# Nanobody variants against bacterial ribonuclease P protein

The starting design is a 122-residue nanobody with no reliably predicted position on its target, the protein component of bacterial ribonuclease P.

Target sequence: MLAKYYKLNIAEFIKKRPSFVKKGPFFAVKIAANGLSYSRFGVVVGKKVNKRATERNKIKRIFYEAIRVRNLQNIAGNDVLIIVYPEINQFAREEVIKAVKGYEFV

Starting nanobody: QVQLQESGGGLVQPGGSLRLSCAASGFTFSDAAMSWVRQAPGEGREWVSDISGDGRYTYYADSVKGRFTIARDNVKNTLYLLMDSLKSDDTAVYYCARMVWNEDDDDLHYYWGQGTQVTVSS

Computed backbone of the complex, before any changes:
Amino acid sequence: MLAKYYKLNIAEFIKKRPSFVKKGPFFAVKIAANGLSYSRFGVVVGKKVNKRATERNKIKRIFYEAIRVRNLQNIAGNDVLIIVYPEINQFAREEVIKAVKGYEFV
Amino acid sequence: QVQLQESGGGLVQPGGSLRLSCAASGFTFSDAAMSWVRQAPGEGREWVSDISGDGRYTYYADSVKGRFTIARDNVKNTLYLLMDSLKSDDTAVYYCARMVWNEDDDDLHYYWGQGTQVTVSS
Repeated sequence: MLAKYYKLNIAEFIKKRPSFVKKGPFFAVKIAANGLSYSRFGVVVGKKVNKRATERNKIKRIFYEAIRVRNLQNIAGNDVLIIVYPEINQFAREEVIKAVKGYEFV
Repeated sequence: QVQLQESGGGLVQPGGSLRLSCAASGFTFSDAAMSWVRQAPGEGREWVSDISGDGRYTYYADSVKGRFTIARDNVKNTLYLLMDSLKSDDTAVYYCARMVWNEDDDDLHYYWGQGTQVTVSS
């Protein structure tokens, strides 16, 4: 699990800090400079993706674990918001894991 | 109640220009970052541009960079998208958007209007 101080405050990020957008196969990425020696990550999985909170949390863990394993949080200077789309439901879980592990979020 | 009303769309030839407007109410507009998003037939919604609440920072998708300009008037609570050098690929319904994070729901709440149709055809 990604440590808490690497977790993005999503409410504050969305409120006043729009930024560059990248797209993956079933998610979008917003990035903004943060001025820190590390990066922070937030993952949003809405009810349109899955109505069950436990299932949404499983999806979030895929992203957070990929970030943690690749040590992306220790790259300086980025606040990163990942917004998951319902299109994720068109992919097998193994396909989701592979796409996320290989994606350059920063 | 957040309300967003887009206008200014229409039919235009390639190379033409349009100016879209979005009237906003139900929230403190000057505090809010705003977006333009578009949806072509049979496609998902595509982010086009963002602007910060005070208007100082603007961002564009690569597909529109250099051709589109986002602006806002915080006195009139109005968001704009000036579109130049339009191409057939720009044909879509364009939405003014405001995203709000709900920590209790762990969910994004999206506020959009009905959208305005932009059609670019030769």

All structures and outcomes here are computed, and none is confirmed by experiment. Numbering is sequential along each chain and follows no antibody scheme. Every replacement is in the nanobody, and each mutant is compared with the parent sequence, the best design so far.

## Alanine 33 to glycine, serine 52 to tyrosine, tyrosine 59 to asparagine

Q: What comes of changing the binding loops CDR1 and CDR2 together?

A: The mutant ranks worse and is dropped. Neither it nor the parent sequence has a dependable pose, so contacts cannot explain the difference.

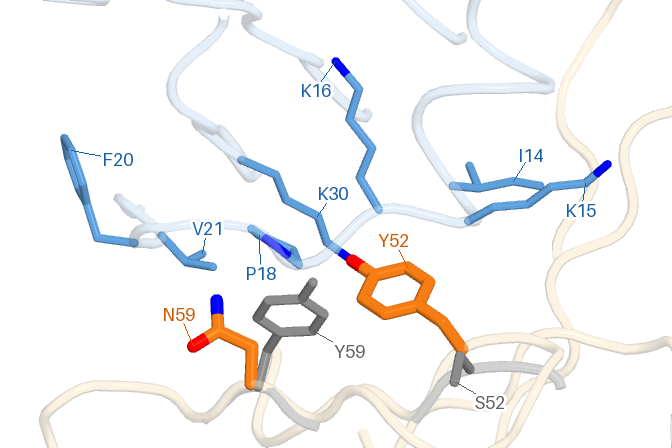
Serine 52 to tyrosine and tyrosine 59 to asparagine, with the old binder overlaid on the new pose: old side chains gray, new ones orange, and target residues, including Pro18 and Phe20, blue. These views use one predicted model apiece and draw its polar contacts as dashes; the text follows the consensus of the predictions, so the two can differ.

## Alanine 32 to phenylalanine, alanine 33 to serine, methionine 99 to aspartate

Q: How does a bulkier CDR1 fare alongside another acid in CDR3?

A: Predicted affinity is lower, and the starting design stays. Placement remains uncertain, and no single replacement can be blamed.

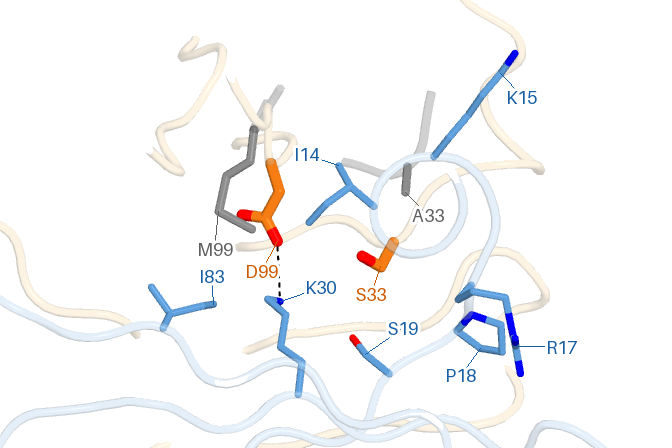
Methionine 99 to aspartate and alanine 33 to serine, with target Ile14, Lys15 and Lys30.

## Aspartate 107 to glutamine

Q: What if this CDR3 acid becomes a longer, neutral amide?

A: Predicted affinity increases greatly, and the mutant becomes the parent sequence. A well-defined pose appears, with Gln107 resting against target Gly46 and Lys47 and hydrogen bonding to the Lys47 backbone. Glutamine can donate hydrogen bonds where aspartate cannot, which may suit this stretch of backbone.

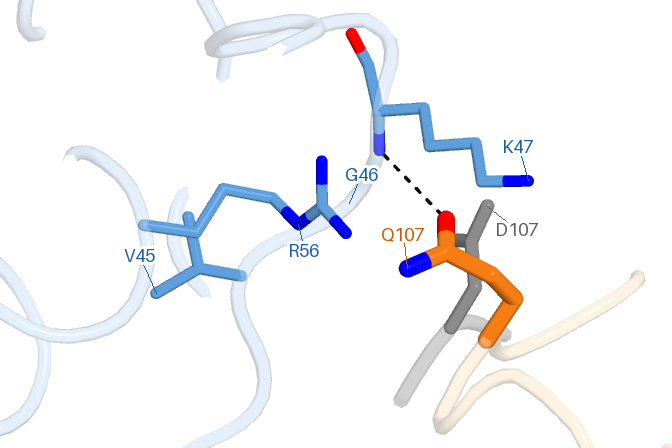
Aspartate 107 to glutamine, with target Val45, Gly46 and Lys47.

## Aspartate 31 to isoleucine

Q: Does a hydrophobic side chain suit this CDR1 position?

A: The mutant ranks far worse, so Asp31 stays. The aspartate only grazes target Lys15 and Lys16, yet with isoleucine the pose becomes uncertain. Attraction to those lysines may matter more than the light contact suggests.

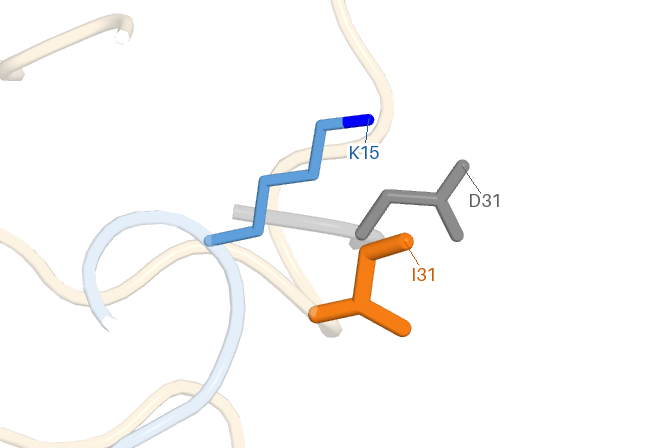
Aspartate 31 to isoleucine, with target Lys15.

## Methionine 99 to tyrosine

Q: What does an aromatic ring do early in CDR3?

A: It is expected to hurt badly and is not kept. Met99 lies against target Ile14 and Lys30, whereas the mutant cannot be placed reliably. A rigid ring may fit poorly where flexible methionine can adapt.

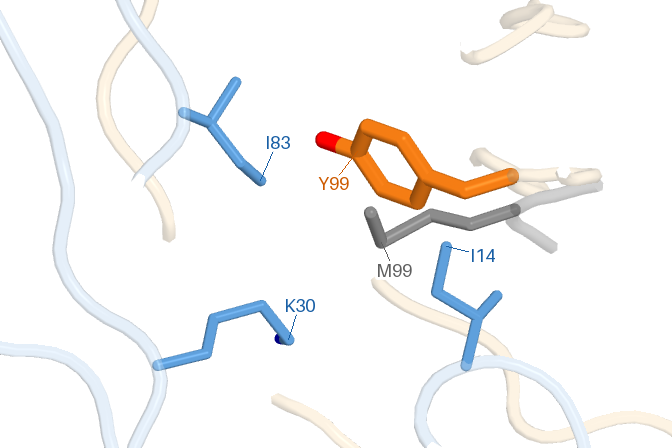
Methionine 99 to tyrosine, with target Ile14, Lys30 and Ile83.

## Tyrosine 57 to phenylalanine, glutamate 103 to arginine, aspartate 105 to glycine

Q: What happens when CDR2 loses a hydroxyl and CDR3 becomes less acidic?

A: By the model, this mutant is far less likely to bind, and it is dropped. In the parent sequence, Tyr57 brushes target Pro18, Glu103 meets target Ala11, and Asp105 forms a salt bridge with target Lys47. The mutant has no clear pose. Shedding negative charge against a basic target is a plausible cause, though the effects cannot be separated.

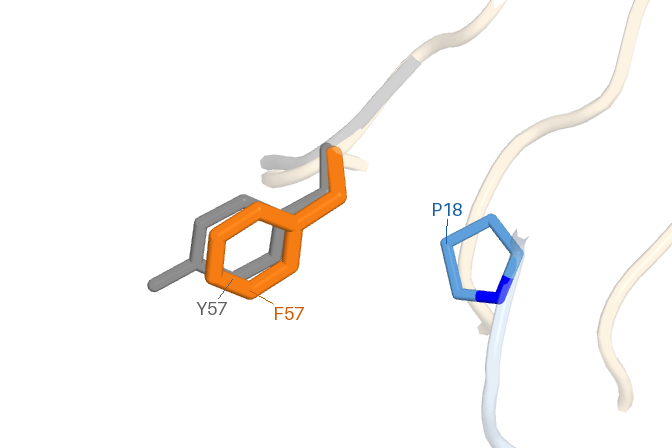
Tyrosine 57 to phenylalanine beside target Pro18, with the mutant overlaid on the earlier pose.

## Methionine 99 to glutamate

Q: Can an acid of similar length stand in for this CDR3 methionine?

A: Predicted affinity decreases sharply, and Met99 remains. Its packing against target Ile14 and Lys30 gives way to an uncertain pose. Taken with the tyrosine result, this suggests a preference for a flexible, nonpolar side chain.

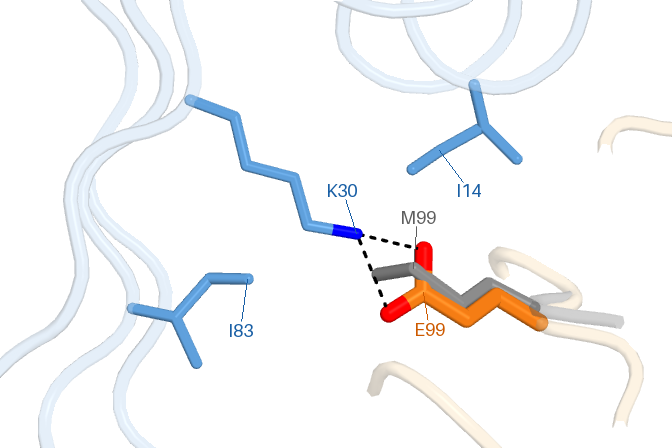
Methionine 99 to glutamate, with target Ile14, Lys30 and Ile83.

## Glutamate 103 to methionine

Q: How does the opposite exchange fare further along CDR3?

A: It ranks far worse and is discarded. Glu103 sits against target Ala11, and with methionine the nanobody has no dependable placement. That contact does not explain so large a loss, although overall charge may contribute.

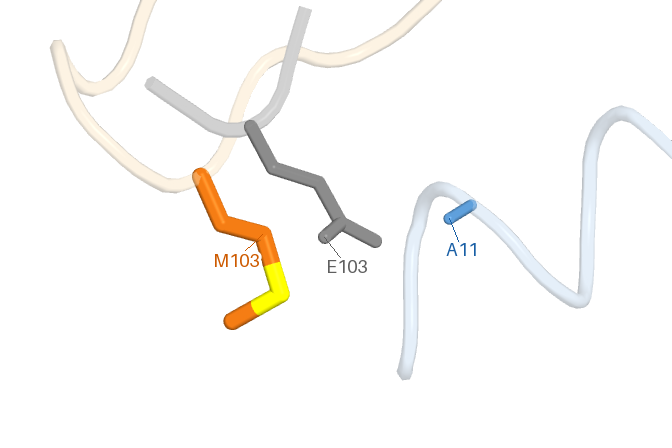
Glutamate 103 to methionine, with target Ala11.

## Tyrosine 110 to glutamate

Q: What about adding an acid near the end of CDR3?

A: Predicted affinity is much lower, so Tyr110 stays. The tyrosine only skims target Ile83, yet the mutant lacks a reliable pose. The ring might support the loop's shape, but its target contact leaves the result unexplained.

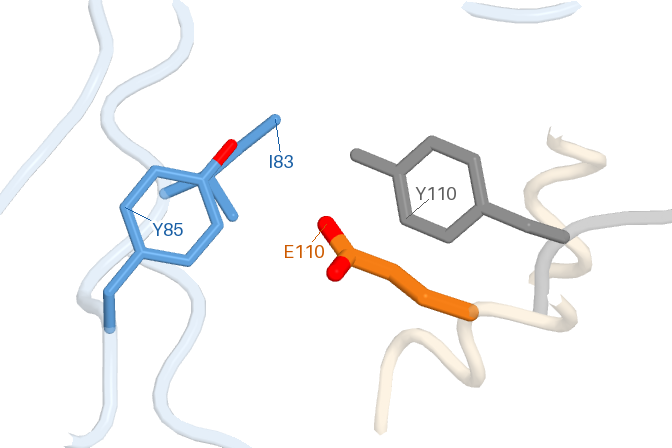
Tyrosine 110 to glutamate, with target Ile83 and Tyr85.

## Tryptophan 101 to tyrosine

Q: Does a smaller aromatic side chain suit this CDR3 position?

A: The replacement is expected to help and joins Gln107 in the parent sequence. Both rings lie against target Ile10, Ala11, Ile14 and Val44, so the new contacts arise elsewhere. Binder Asp106 gains a salt bridge with target Lys60, Gln107 a hydrogen bond to the backbone of target Val45, and Leu108 contact with target Val44. The smaller ring may let the loop settle closer.

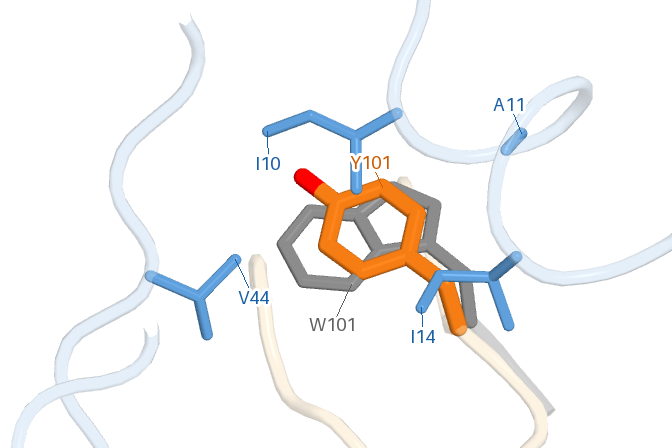
Tryptophan 101 to tyrosine, with target Ile10, Ala11, Ile14 and Val44.

## Alanine 32 to glutamate, arginine 98 to glutamine, methionine 99 to aspartate

Q: What follows from making CDR1 and CDR3 more negative?

A: The combination ranks far worse and is dropped. Position 32 still only grazes target Lys15, and position 98 has no lasting target contact either way. Asp99 forms a salt bridge with target Lys30 but gives up methionine's packing against target Ile14.

Binder Ala33 also loses its backbone hydrogen bond with target Lys15 and its contact with Lys16, while binder Trp47 leaves target Phe20. The result fits a nonpolar preference at position 99 without isolating it.

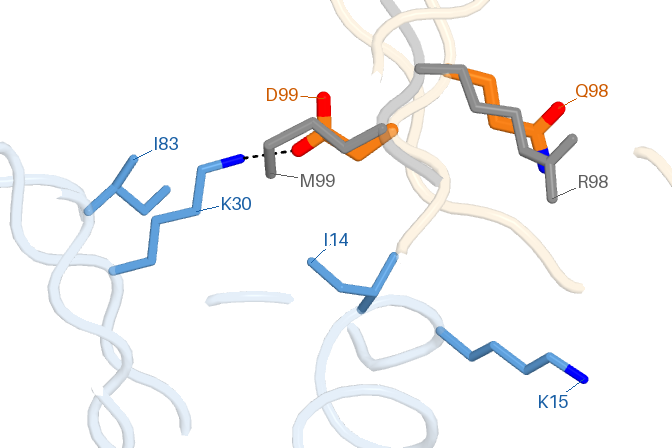
Methionine 99 to aspartate and arginine 98 to glutamine, with target Ile14, Lys15 and Lys30.

## Glutamine 107 to aspartate

Q: With Tyr101 in place, what does restoring this CDR3 acid do?

A: Predicted affinity decreases, and Gln107 is retained. Aspartate still touches target Gly46 but loses the packing against Lys47 and the hydrogen bonds to the Val45 and Lys47 backbone. This supports the idea that the amide's reach and hydrogen bonding matter.

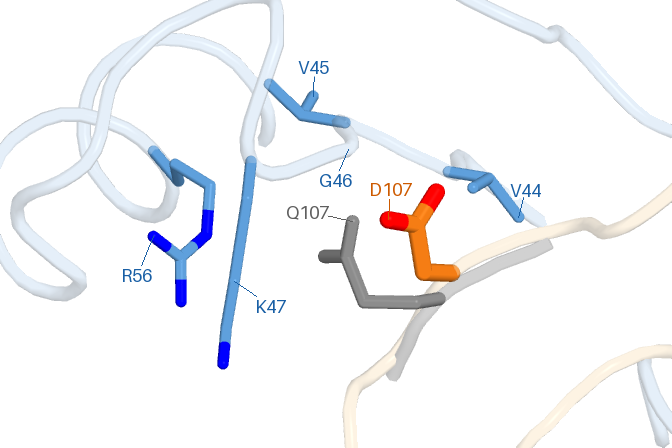
Glutamine 107 to aspartate, with target Val45, Gly46 and Lys47.

## Leucine 108 to valine

Q: What if this hydrophobic CDR3 side chain is shortened?

A: Predicted affinity is about unchanged, and the parent sequence keeps leucine. Leu108 reaches target Ile14, Val44 and Ile83, while valine meets only Val44. The extra reach appears to add little.

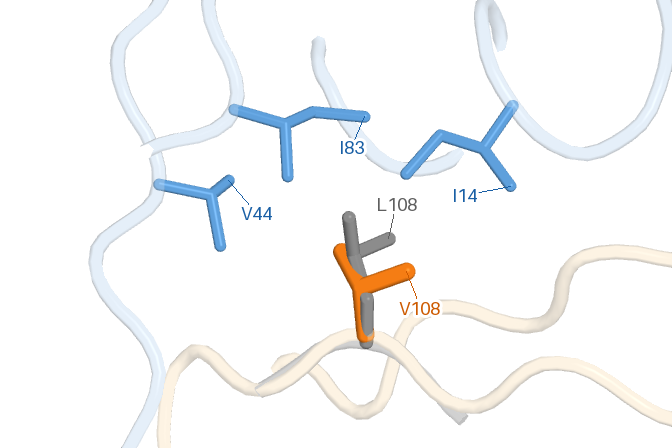
Leucine 108 to valine, with target Ile14, Val44 and Ile83.

## Tyrosine 59 to aspartate

Q: How does a small acid compare with this CDR2 ring?

A: It is expected to hurt greatly, so Tyr59 stays. The ring covers target Pro18, Ser19 and Phe20, whereas aspartate hydrogen bonds to the backbone of target Val21. Binder Ala33 and Trp47 lose their packing against target Lys16 and Phe20, respectively, and binder Asp50 loses its hydrogen bond to the target Ser19 backbone. The tyrosine probably helps seat this whole side of the interface.

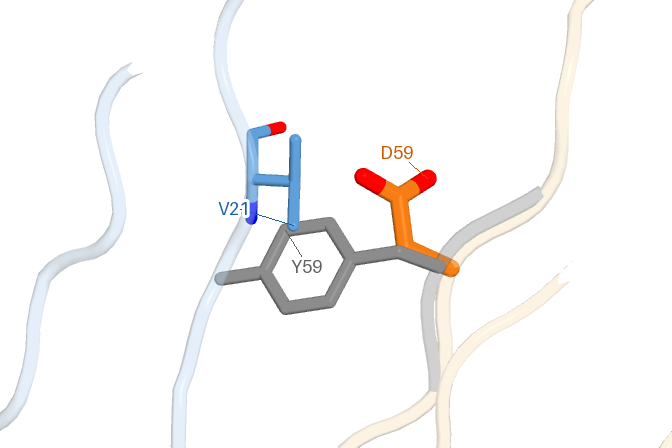
Tyrosine 59 to aspartate beside target Val21, with the old binder overlaid on the new pose.

## Tyrosine 59 to tryptophan, tyrosine 101 to glutamate, tyrosine 110 to phenylalanine

Q: What happens when these CDR2 and CDR3 tyrosines change at once?

A: Binding becomes far less likely, by the model, and the tyrosines are kept. Tyr59 lies across target Pro18 to Phe20, Tyr101 covers the patch around target Ile14, and Tyr110 brushes target Ile83. The mutant has no trustworthy pose. Charged Glu101 facing a hydrophobic patch is a reasonable suspect, but it is not tested alone.

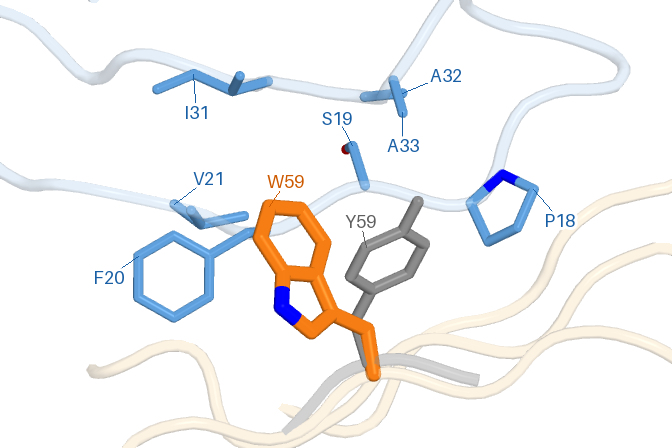
Tyrosine 59 to tryptophan near target Pro18, Ser19 and Phe20, with the mutant overlaid on the earlier pose.

## Aspartate 50 to serine, serine 52 to arginine, glutamate 103 to aspartate

Q: How does a more positive CDR2 fare with a shorter acid in CDR3?

A: Predicted affinity is far lower, and the parent sequence stands. Asp50 makes a salt bridge with target Lys30 and hydrogen bonds to target Ser19, including its backbone. Both Asp50 and Ser52 touch target Pro18, while Glu103 meets target Ala11. The mutant's placement is uncertain, perhaps because Asp50's polar bonds are lost or arginine crowds the proline.

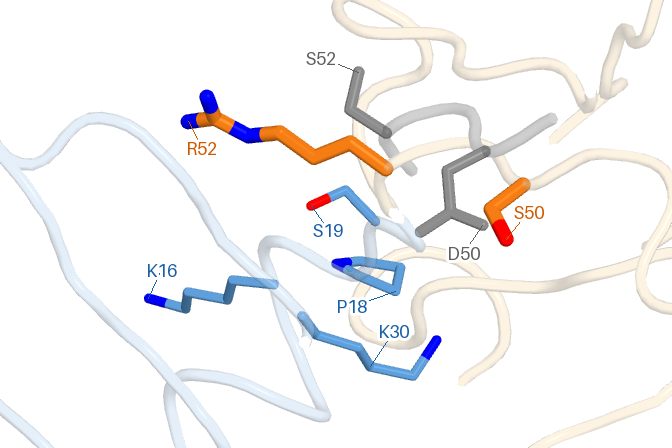
Aspartate 50 to serine and serine 52 to arginine, with target Pro18, Ser19 and Lys30.

## Alanine 32 to tyrosine, tyrosine 101 to tryptophan, aspartate 106 to glycine

Q: What comes of adding bulk to CDR1 and CDR3 while removing an acid?

A: The mutant ranks far worse and is set aside. Tyr32 meets target Lys15 more fully than alanine does, and Trp101 covers the same patch as tyrosine. However, Gly106 cannot make aspartate's salt bridge with target Lys60. Also lost are the Asp105 salt bridge with target Lys47, the Gln107 hydrogen bond to target Val45, and Ala33's contact with target Lys16. The larger ring and flexible glycine may together unsettle CDR3.

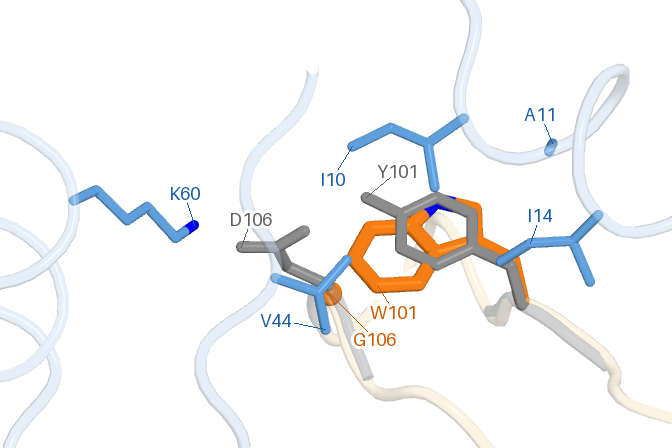
Tyrosine 101 to tryptophan and aspartate 106 to glycine, with target Ile14, Val44 and Lys60.

## Alanine 32 to aspartate, tyrosine 57 to glutamate, arginine 98 to histidine

Q: What if CDR1 and CDR2 each gain an acid while CDR3 loses an arginine?

A: Predicted affinity is higher, and all three replacements are kept. Asp32 forms a salt bridge with target Lys15, which alanine only grazes, and Glu57 rests against target Pro18, which tyrosine only brushes. Neither residue at position 98 contacts the target consistently, and binder Ala33 loses its contact with target Lys16. Better charge matching may explain the gain, but no replacement can take the credit alone.

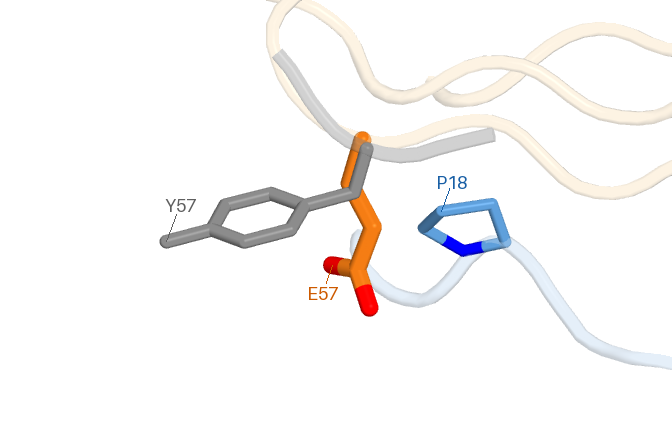
Tyrosine 57 to glutamate, with target Pro18.

## The best-ranked design

This last mutant is the overall best, ranking far better than the start and having a confidently predicted interface. It carries alanine 32 to aspartate, tyrosine 57 to glutamate, arginine 98 to histidine, tryptophan 101 to tyrosine and aspartate 107 to glutamine.

Final nanobody: QVQLQESGGGLVQPGGSLRLSCAASGFTFSDDAMSWVRQAPGEGREWVSDISGDGRETYYADSVKGRFTIARDNVKNTLYLLMDSLKSDDTAVYYCAHMVYNEDDDQLHYYWGQGTQVTVSS

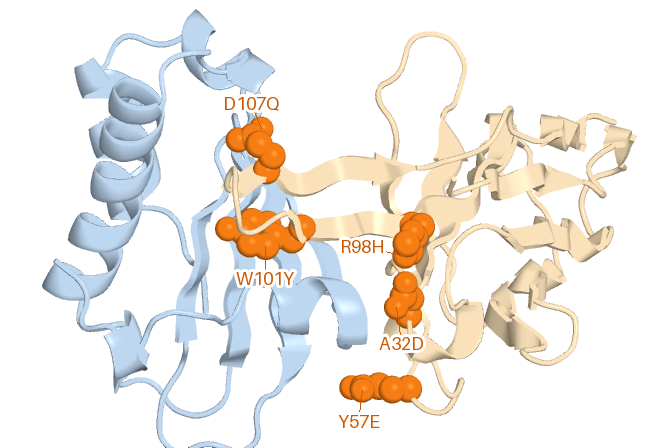
The final complex, with the target pale blue, the nanobody pale orange, and side chains that differ from the start as orange spheres.

## What this target wants from a binder

In CDR3, the predictions favor glutamine at 107 to hydrogen bond with the backbone of target Val45 and Lys47. For the hydrophobic patch around target Ile14, they favor flexible, nonpolar methionine at 99 and tyrosine over tryptophan at 101. Either leucine or valine serves at 108.

Along target Pro18 to Val21, the favored design provides aromatic packing from Tyr59 and framework Trp47, with small Ser52 beside the proline. It also pairs acids at binder positions 32, 50, 105 and 106 with target Lys15, Lys30, Lys47 and Lys60, respectively, although those positions are only ever changed alongside others.

The predictions disfavor the hydrophobic replacements tried for binder Asp31 and Glu103, tyrosine at 99, and acids at 59, 99, 107 or 110. Even against this basic target, negative charge appears useful only where it preserves the main hydrophobic packing and backbone hydrogen bonds.